The target is an AraC-family transcriptional regulator from Prevotellaceae bacteria, or possibly a single domain of it. The site spans several helices and neighbouring loops, where hydrophobic side chains lie among charged ones.

The target sequence is: MPKPYTSNFNAERMAQIYIDVLRLLQLKRMSRNPKVSARDIAKQIGCDHRAISAAISTQAGLNFHQLIGKIRSNEVAQRLVDPKFSDYTVEEIGLHCGFSSRQSFYNAFHRSFNMTPRQYRLQQLSKS

The starting design is a two-helix minibinder of 63 residues: MPTMDEVFEALDKKAMELRRQVEEAKKSGASPEKVAQLLNATKQFLVGAGIVLVELEIAIAKQ

Here is the predicted structure of the unmutated complex.
């Protein structure tokens, strides 16, 4: 069989690509775009989209969908418990963080926190 | 007082500087262990920045 594309990457290059992925998703706020893809990230970095997938897999043990869902879910969790956002529904907060559907939002949040966003909000706000 | 766009841009410039330091170390013949150390420090900076930025963005958006 031919060698997979990712067999040509070394750990140093994978770490560098992963750093650029995190920079673009978090600091350039590309995670907020519900339609952003690994190919969009690859265009910005100037590499093949398969290198994005390889970097995320080797550096974080995740695929792109899982990584961006984790980033978005962490941002949602912070907003859910902030009194300044008490008038926002969990769904409004999910949309603001870049989730495009309720199903994808609840699935990603459950992967990160082992509960629904509503359960998380009620649990954290009930602490006094 | 800086805007959130200015804060994001400043942190991005810092991240790019750290990445550039990795490339300079490689060109200077730094060991693979030193290069890995610099890459890990850059990853840790990005993780920390991501957390702080969300907190700051929330605080500014409510004002």

Every structure here is computed, and every binding outcome is inferred from those structures rather than measured. Each design makes one substitution in the current lead, initially the starting design, and only improvements are carried forward.

With Leu53Tyr, in the binder's second helix, predicted affinity for the target stays put. The leucine only grazes the target's Leu27, and the tyrosine finds no lasting partner. This position seems to have little to lose, and the larger ring adds nothing, so leucine stays.

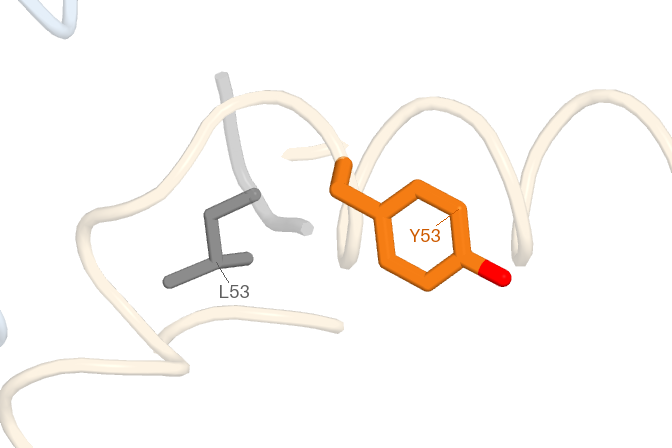
Leu53Tyr, with the old binder overlaid on the new pose, the old side chain in gray and the new one in orange; target residues, blue in other close-ups, are too distant to be drawn. In every panel, a dashed line is a polar contact in that particular model; the text goes by what most predictions agree on, which may be fewer bonds.

The binder with Asp12Gln, in the first helix, is predicted to be a far weaker hit than the current lead. The aspartate rests against the target's Arg23 and Lys28 and forms a salt bridge with each. With glutamine, the binder cannot be placed reliably on the target. An amide can make hydrogen bonds but carries no charge, so the lost pairing with two basic residues is the likely cost.

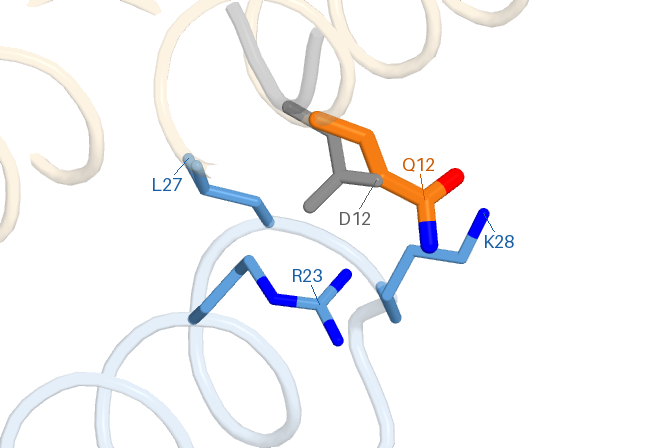
Asp12Gln overlaid on the earlier pose, beside the target's Arg23, Leu27 and Lys28.

The modelled complex suggests that Phe8Leu, one turn earlier in that helix, leaves binding about the same. Both side chains lie against the target's Leu27 and Arg29, so a smaller hydrophobic group can apparently cover this patch. Elsewhere, binder Ala15 loses touch with target Arg23, and binder Ile58 with target Asp82, at no evident cost.

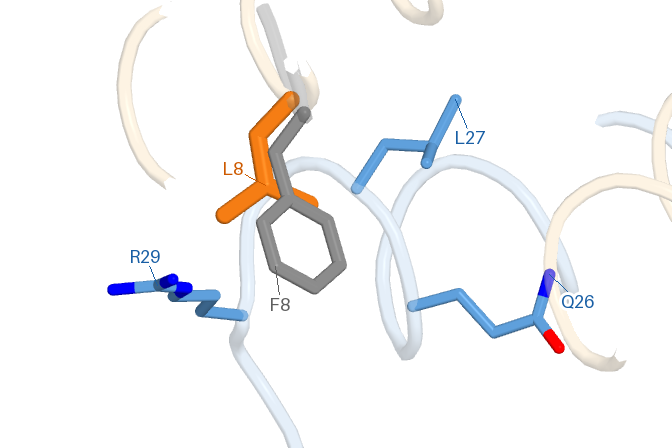
Phe8Leu with the target's Gln26, Leu27 and Arg29, the old binder overlaid on the new pose.

After Leu46Arg, in the second helix, affinity is expected to fall sharply. The leucine nestles among the target's Ile19, Leu22, Arg23 and Leu27, with a backbone hydrogen bond to Gln26. The arginine variant has no dependable bound structure. A long, positive side chain probably fits poorly in this largely hydrophobic patch, especially next to an arginine of the target's own.

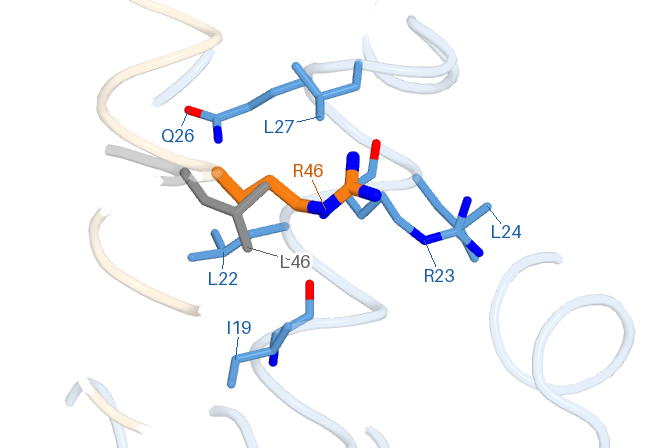
Leu46Arg overlaid on the earlier pose, among target residues including Ile19, Leu22, Arg23 and Leu27.

The design carrying Ala59Asp, near the end of the second helix, is a comparable hit to the current lead in the prediction. Neither alanine nor aspartate keeps up a contact with the target, which is presumably why the added charge matters so little.

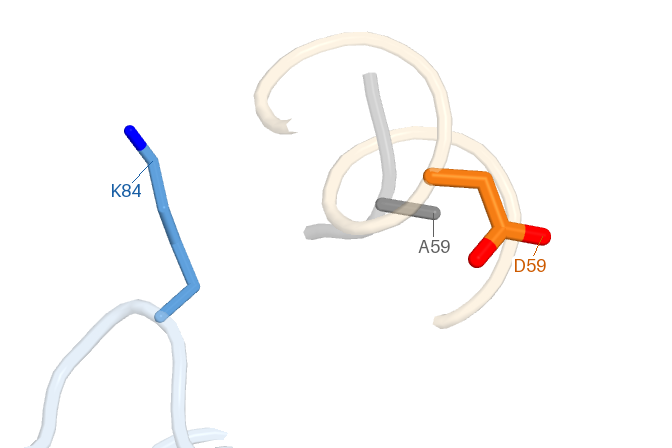
Ala59Asp, shown with the target's Lys84.

Modelling suggests that Val35Gln, early in the second helix, loosens binding. The valine sits against the target's Glu12, whereas the glutamine variant's placement is uncertain. Glutamate has a short hydrocarbon stem beneath its charge, and a compact nonpolar neighbour may fit there better than a longer, polar one.

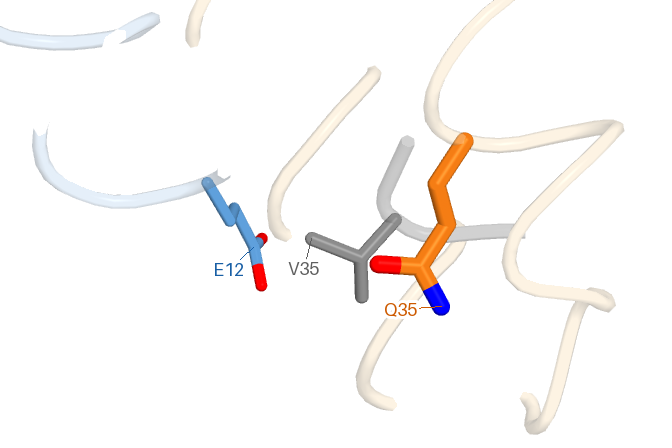
Val35Gln beside the target's Glu12.

With Lys43Asn, two turns further along, affinity is predicted to decrease. The lysine lies along the target's Tyr18 and Ile19 and donates a hydrogen bond to Gln59. No trustworthy pose emerges for asparagine, which is probably too short to supply both the hydrocarbon surface and the distant polar tip.

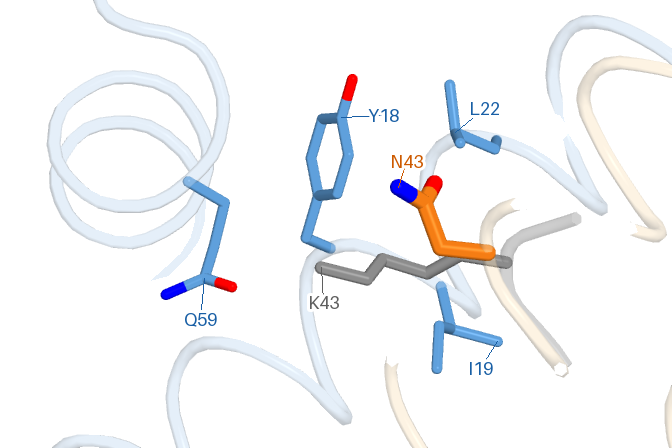
Lys43Asn with the target's Tyr18, Ile19, Leu22 and Gln59.

The binder with Asp12Thr is computed to be a much weaker hit than the current lead. Its position on the target is unresolved, and threonine's neutral hydroxyl cannot reproduce aspartate's salt bridges to target Arg23 and Lys28. Since threonine is close to aspartate in size, glutamine's extra length is unlikely to be the whole explanation for the earlier drop.

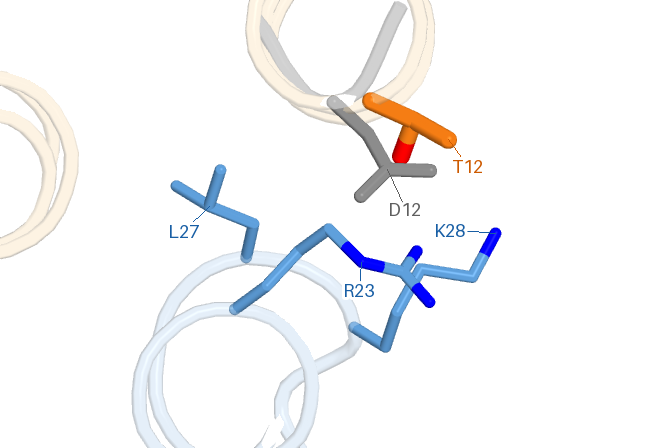
Asp12Thr superimposed on the earlier pose, with the target's Arg23, Leu27 and Lys28.

The model indicates that Val35Lys weakens binding relative to the current lead. Lysine could in principle pair with the target's Glu12, which the valine touches, but no convincing complex appears. Like glutamine, it is long, flexible and polar, so a snug fit may count for more here than an opposite charge.

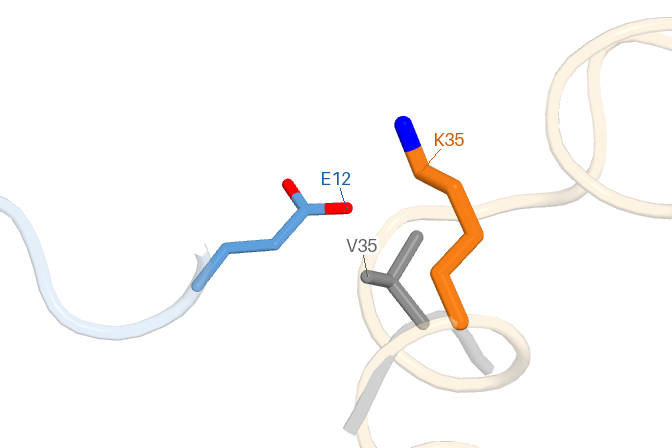
Val35Lys next to the target's Glu12.

Given Lys62Glu, at the binder's C-terminal end, affinity is expected to hold steady. The lysine leans on the target's Lys84, while the glutamate ends up near the similarly charged Asp82. That looks unfavorable, but water may screen the repulsion at the edge of the interface.

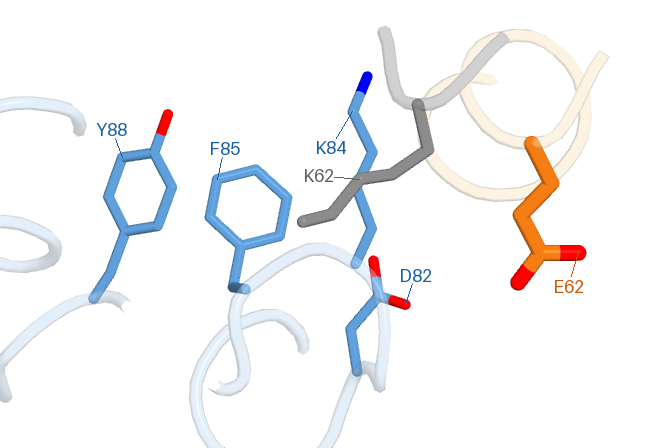
Lys62Glu with the target's Asp82, Lys84, Phe85 and Tyr88.

The design with Ala59Gly is predicted to bind about as well as the current lead. Position 59 again has no persistent target contact, before or after. Nearby, binder Ile58 loses its packing against target Asp82, and binder Glu57 comes close to that same acidic residue, with little apparent consequence. The starting design remains the current lead.

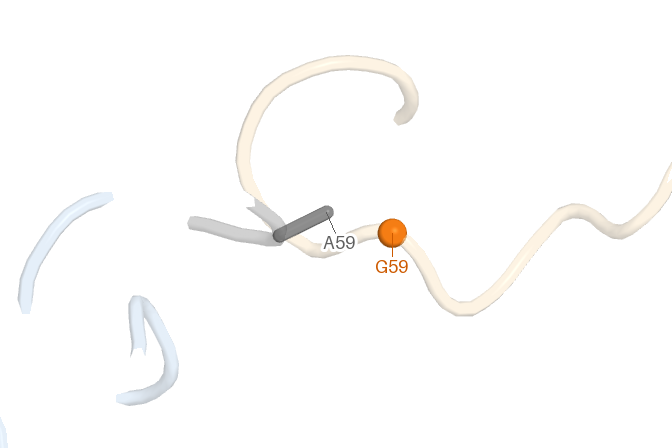
Ala59Gly, with the old binder overlaid on the new pose and no target residue near enough to draw.

Modelling suggests that Asp12Met loosens binding greatly. Where aspartate bridges the target's Arg23 and Lys28, the methionine variant yields no reliable arrangement. Its flexible chain could lie along the stems of those residues, but such packing appears to be no replacement for a negative charge.

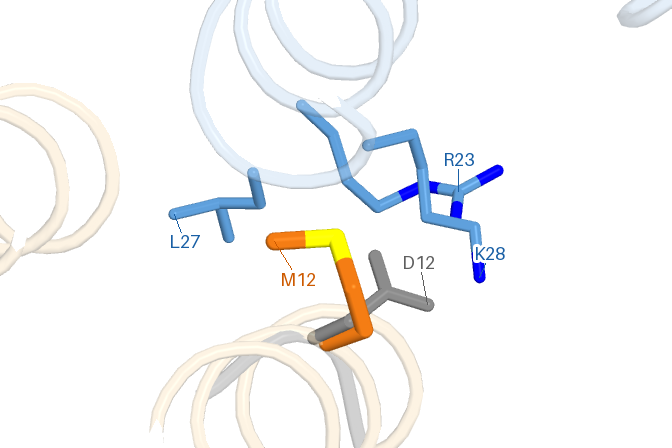
Asp12Met placed on the earlier pose, with the target's Arg23, Leu27 and Lys28.

With Phe8Tyr, affinity for the target is predicted to increase. The ring keeps its contacts with target Leu27 and Arg29, and the tyrosine adds a hydrogen bond to Arg32. Binder Arg19 also gains packing against target Gln16. The likely advantage over both phenylalanine and leucine is the hydroxyl, which reaches a polar partner while the ring still covers the patch. This design becomes the current lead.

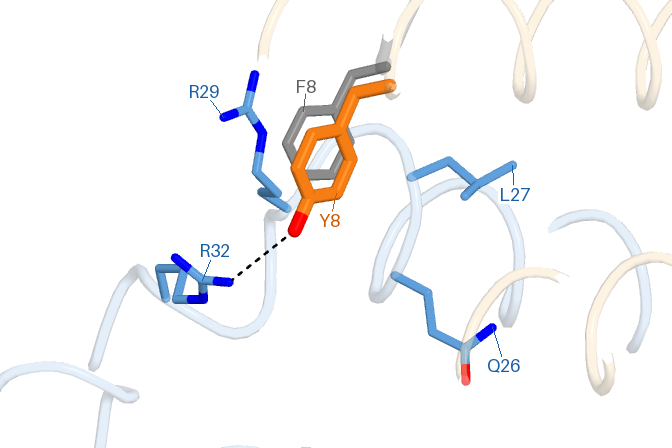
Phe8Tyr with the target's Gln26, Leu27, Arg29 and Arg32.

The binder with Arg19Lys, in the first helix, is a stronger predicted hit than the current lead. The arginine touches the target's Gln16 and Ile19 and forms a salt bridge with Asp20. Lysine retains the Ile19 contact and the salt bridge, gives up Gln16, and sits near the target's positive Arg23. These contacts do not explain the gain. The substitution is carried forward alongside Phe8Tyr.

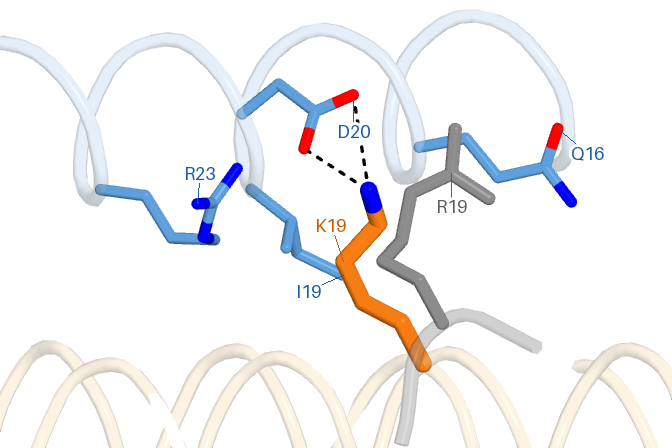
Arg19Lys with the target's Gln16, Ile19, Asp20 and Arg23.

The model suggests that Asp12Leu makes binding far looser than in the current lead. Here the aspartate touches target Leu27 as well as pairing with Arg23 and Lys28. Leucine might seem a natural neighbour for Leu27, yet the variant settles into no credible pose. Four uncharged replacements, polar and hydrophobic alike, now point to the carboxylate as the feature that matters.

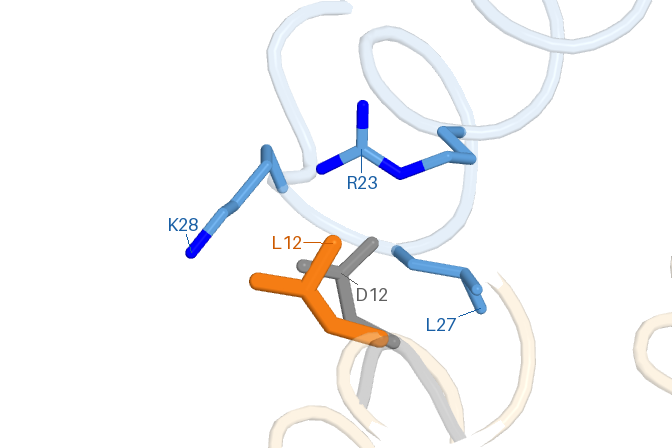
Asp12Leu overlaid on the earlier pose, near the target's Arg23, Leu27 and Lys28.

After Glu57Ala, late in the second helix, affinity is expected to rise sharply. The glutamate forms a salt bridge with the target's Arg79, while the alanine tucks against Gln78 instead. Other contacts shift too. Binder Tyr8 trades its hydrogen bond to target Arg32 for one to Gln78 and also packs against that residue, while binder Val54 leaves target Gln78 and picks up Ala77. The small side chain may let this end of the binder seat more favorably, repaying the lost salt bridge. The substitution is kept.

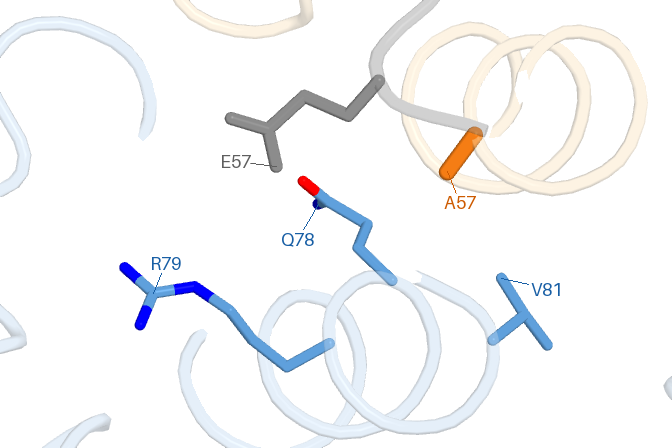
Glu57Ala with the target's Gln78, Arg79 and Val81.

The best design overall combines Phe8Tyr, Arg19Lys and Glu57Ala. It is predicted to bind far better than the starting design, and its interface is modelled with confidence.

Its sequence is: MPTMDEVYEALDKKAMELKRQVEEAKKSGASPEKVAQLLNATKQFLVGAGIVLVELAIAIAKQ

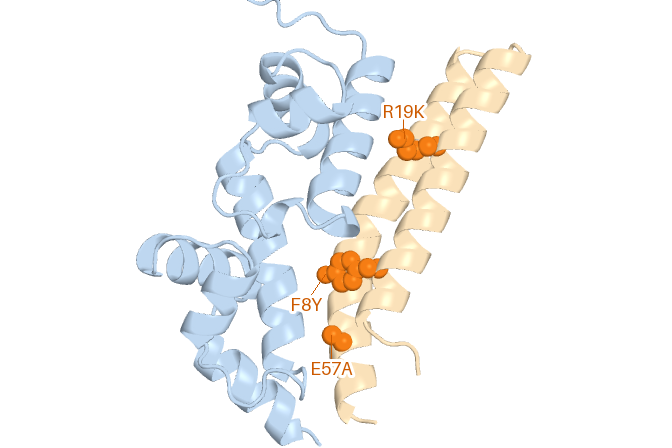
The whole final complex, with the target in pale blue, the binder in pale orange, and the side chains from Phe8Tyr, Arg19Lys and Glu57Ala as orange spheres.

The predictions favor a binder with a hydrophobic centre flanked by matched charges. At that centre, binder Leu46 meets the target's Ile19, Leu22 and Leu27, with binder Leu11 and Thr42 alongside. Next to it, position 12 needs the negative charge that aspartate offers to target Arg23 and Lys28, although glutamate is untested. Further salt bridges join binder Asp5, Lys19 and Lys26 to target Arg29, Asp20 and Glu12, respectively. Of those three positions only 19 is varied, and there lysine is preferred to arginine.

Around this core, the models favor a binder with compact valine at 35, the long reach of lysine at 43, a ring that can also hydrogen bond at 8, and small alanine at 57, the latter two both meeting target Gln78. Binder positions 53, 59 and 62 appear indifferent to the substitutions tried. The things to avoid, on these predictions, are an uncharged residue at 12, arginine in the hydrophobic patch at 46, long polar side chains at 35 and a short amide at 43, along with keeping glutamate at 57 merely because it makes a salt bridge.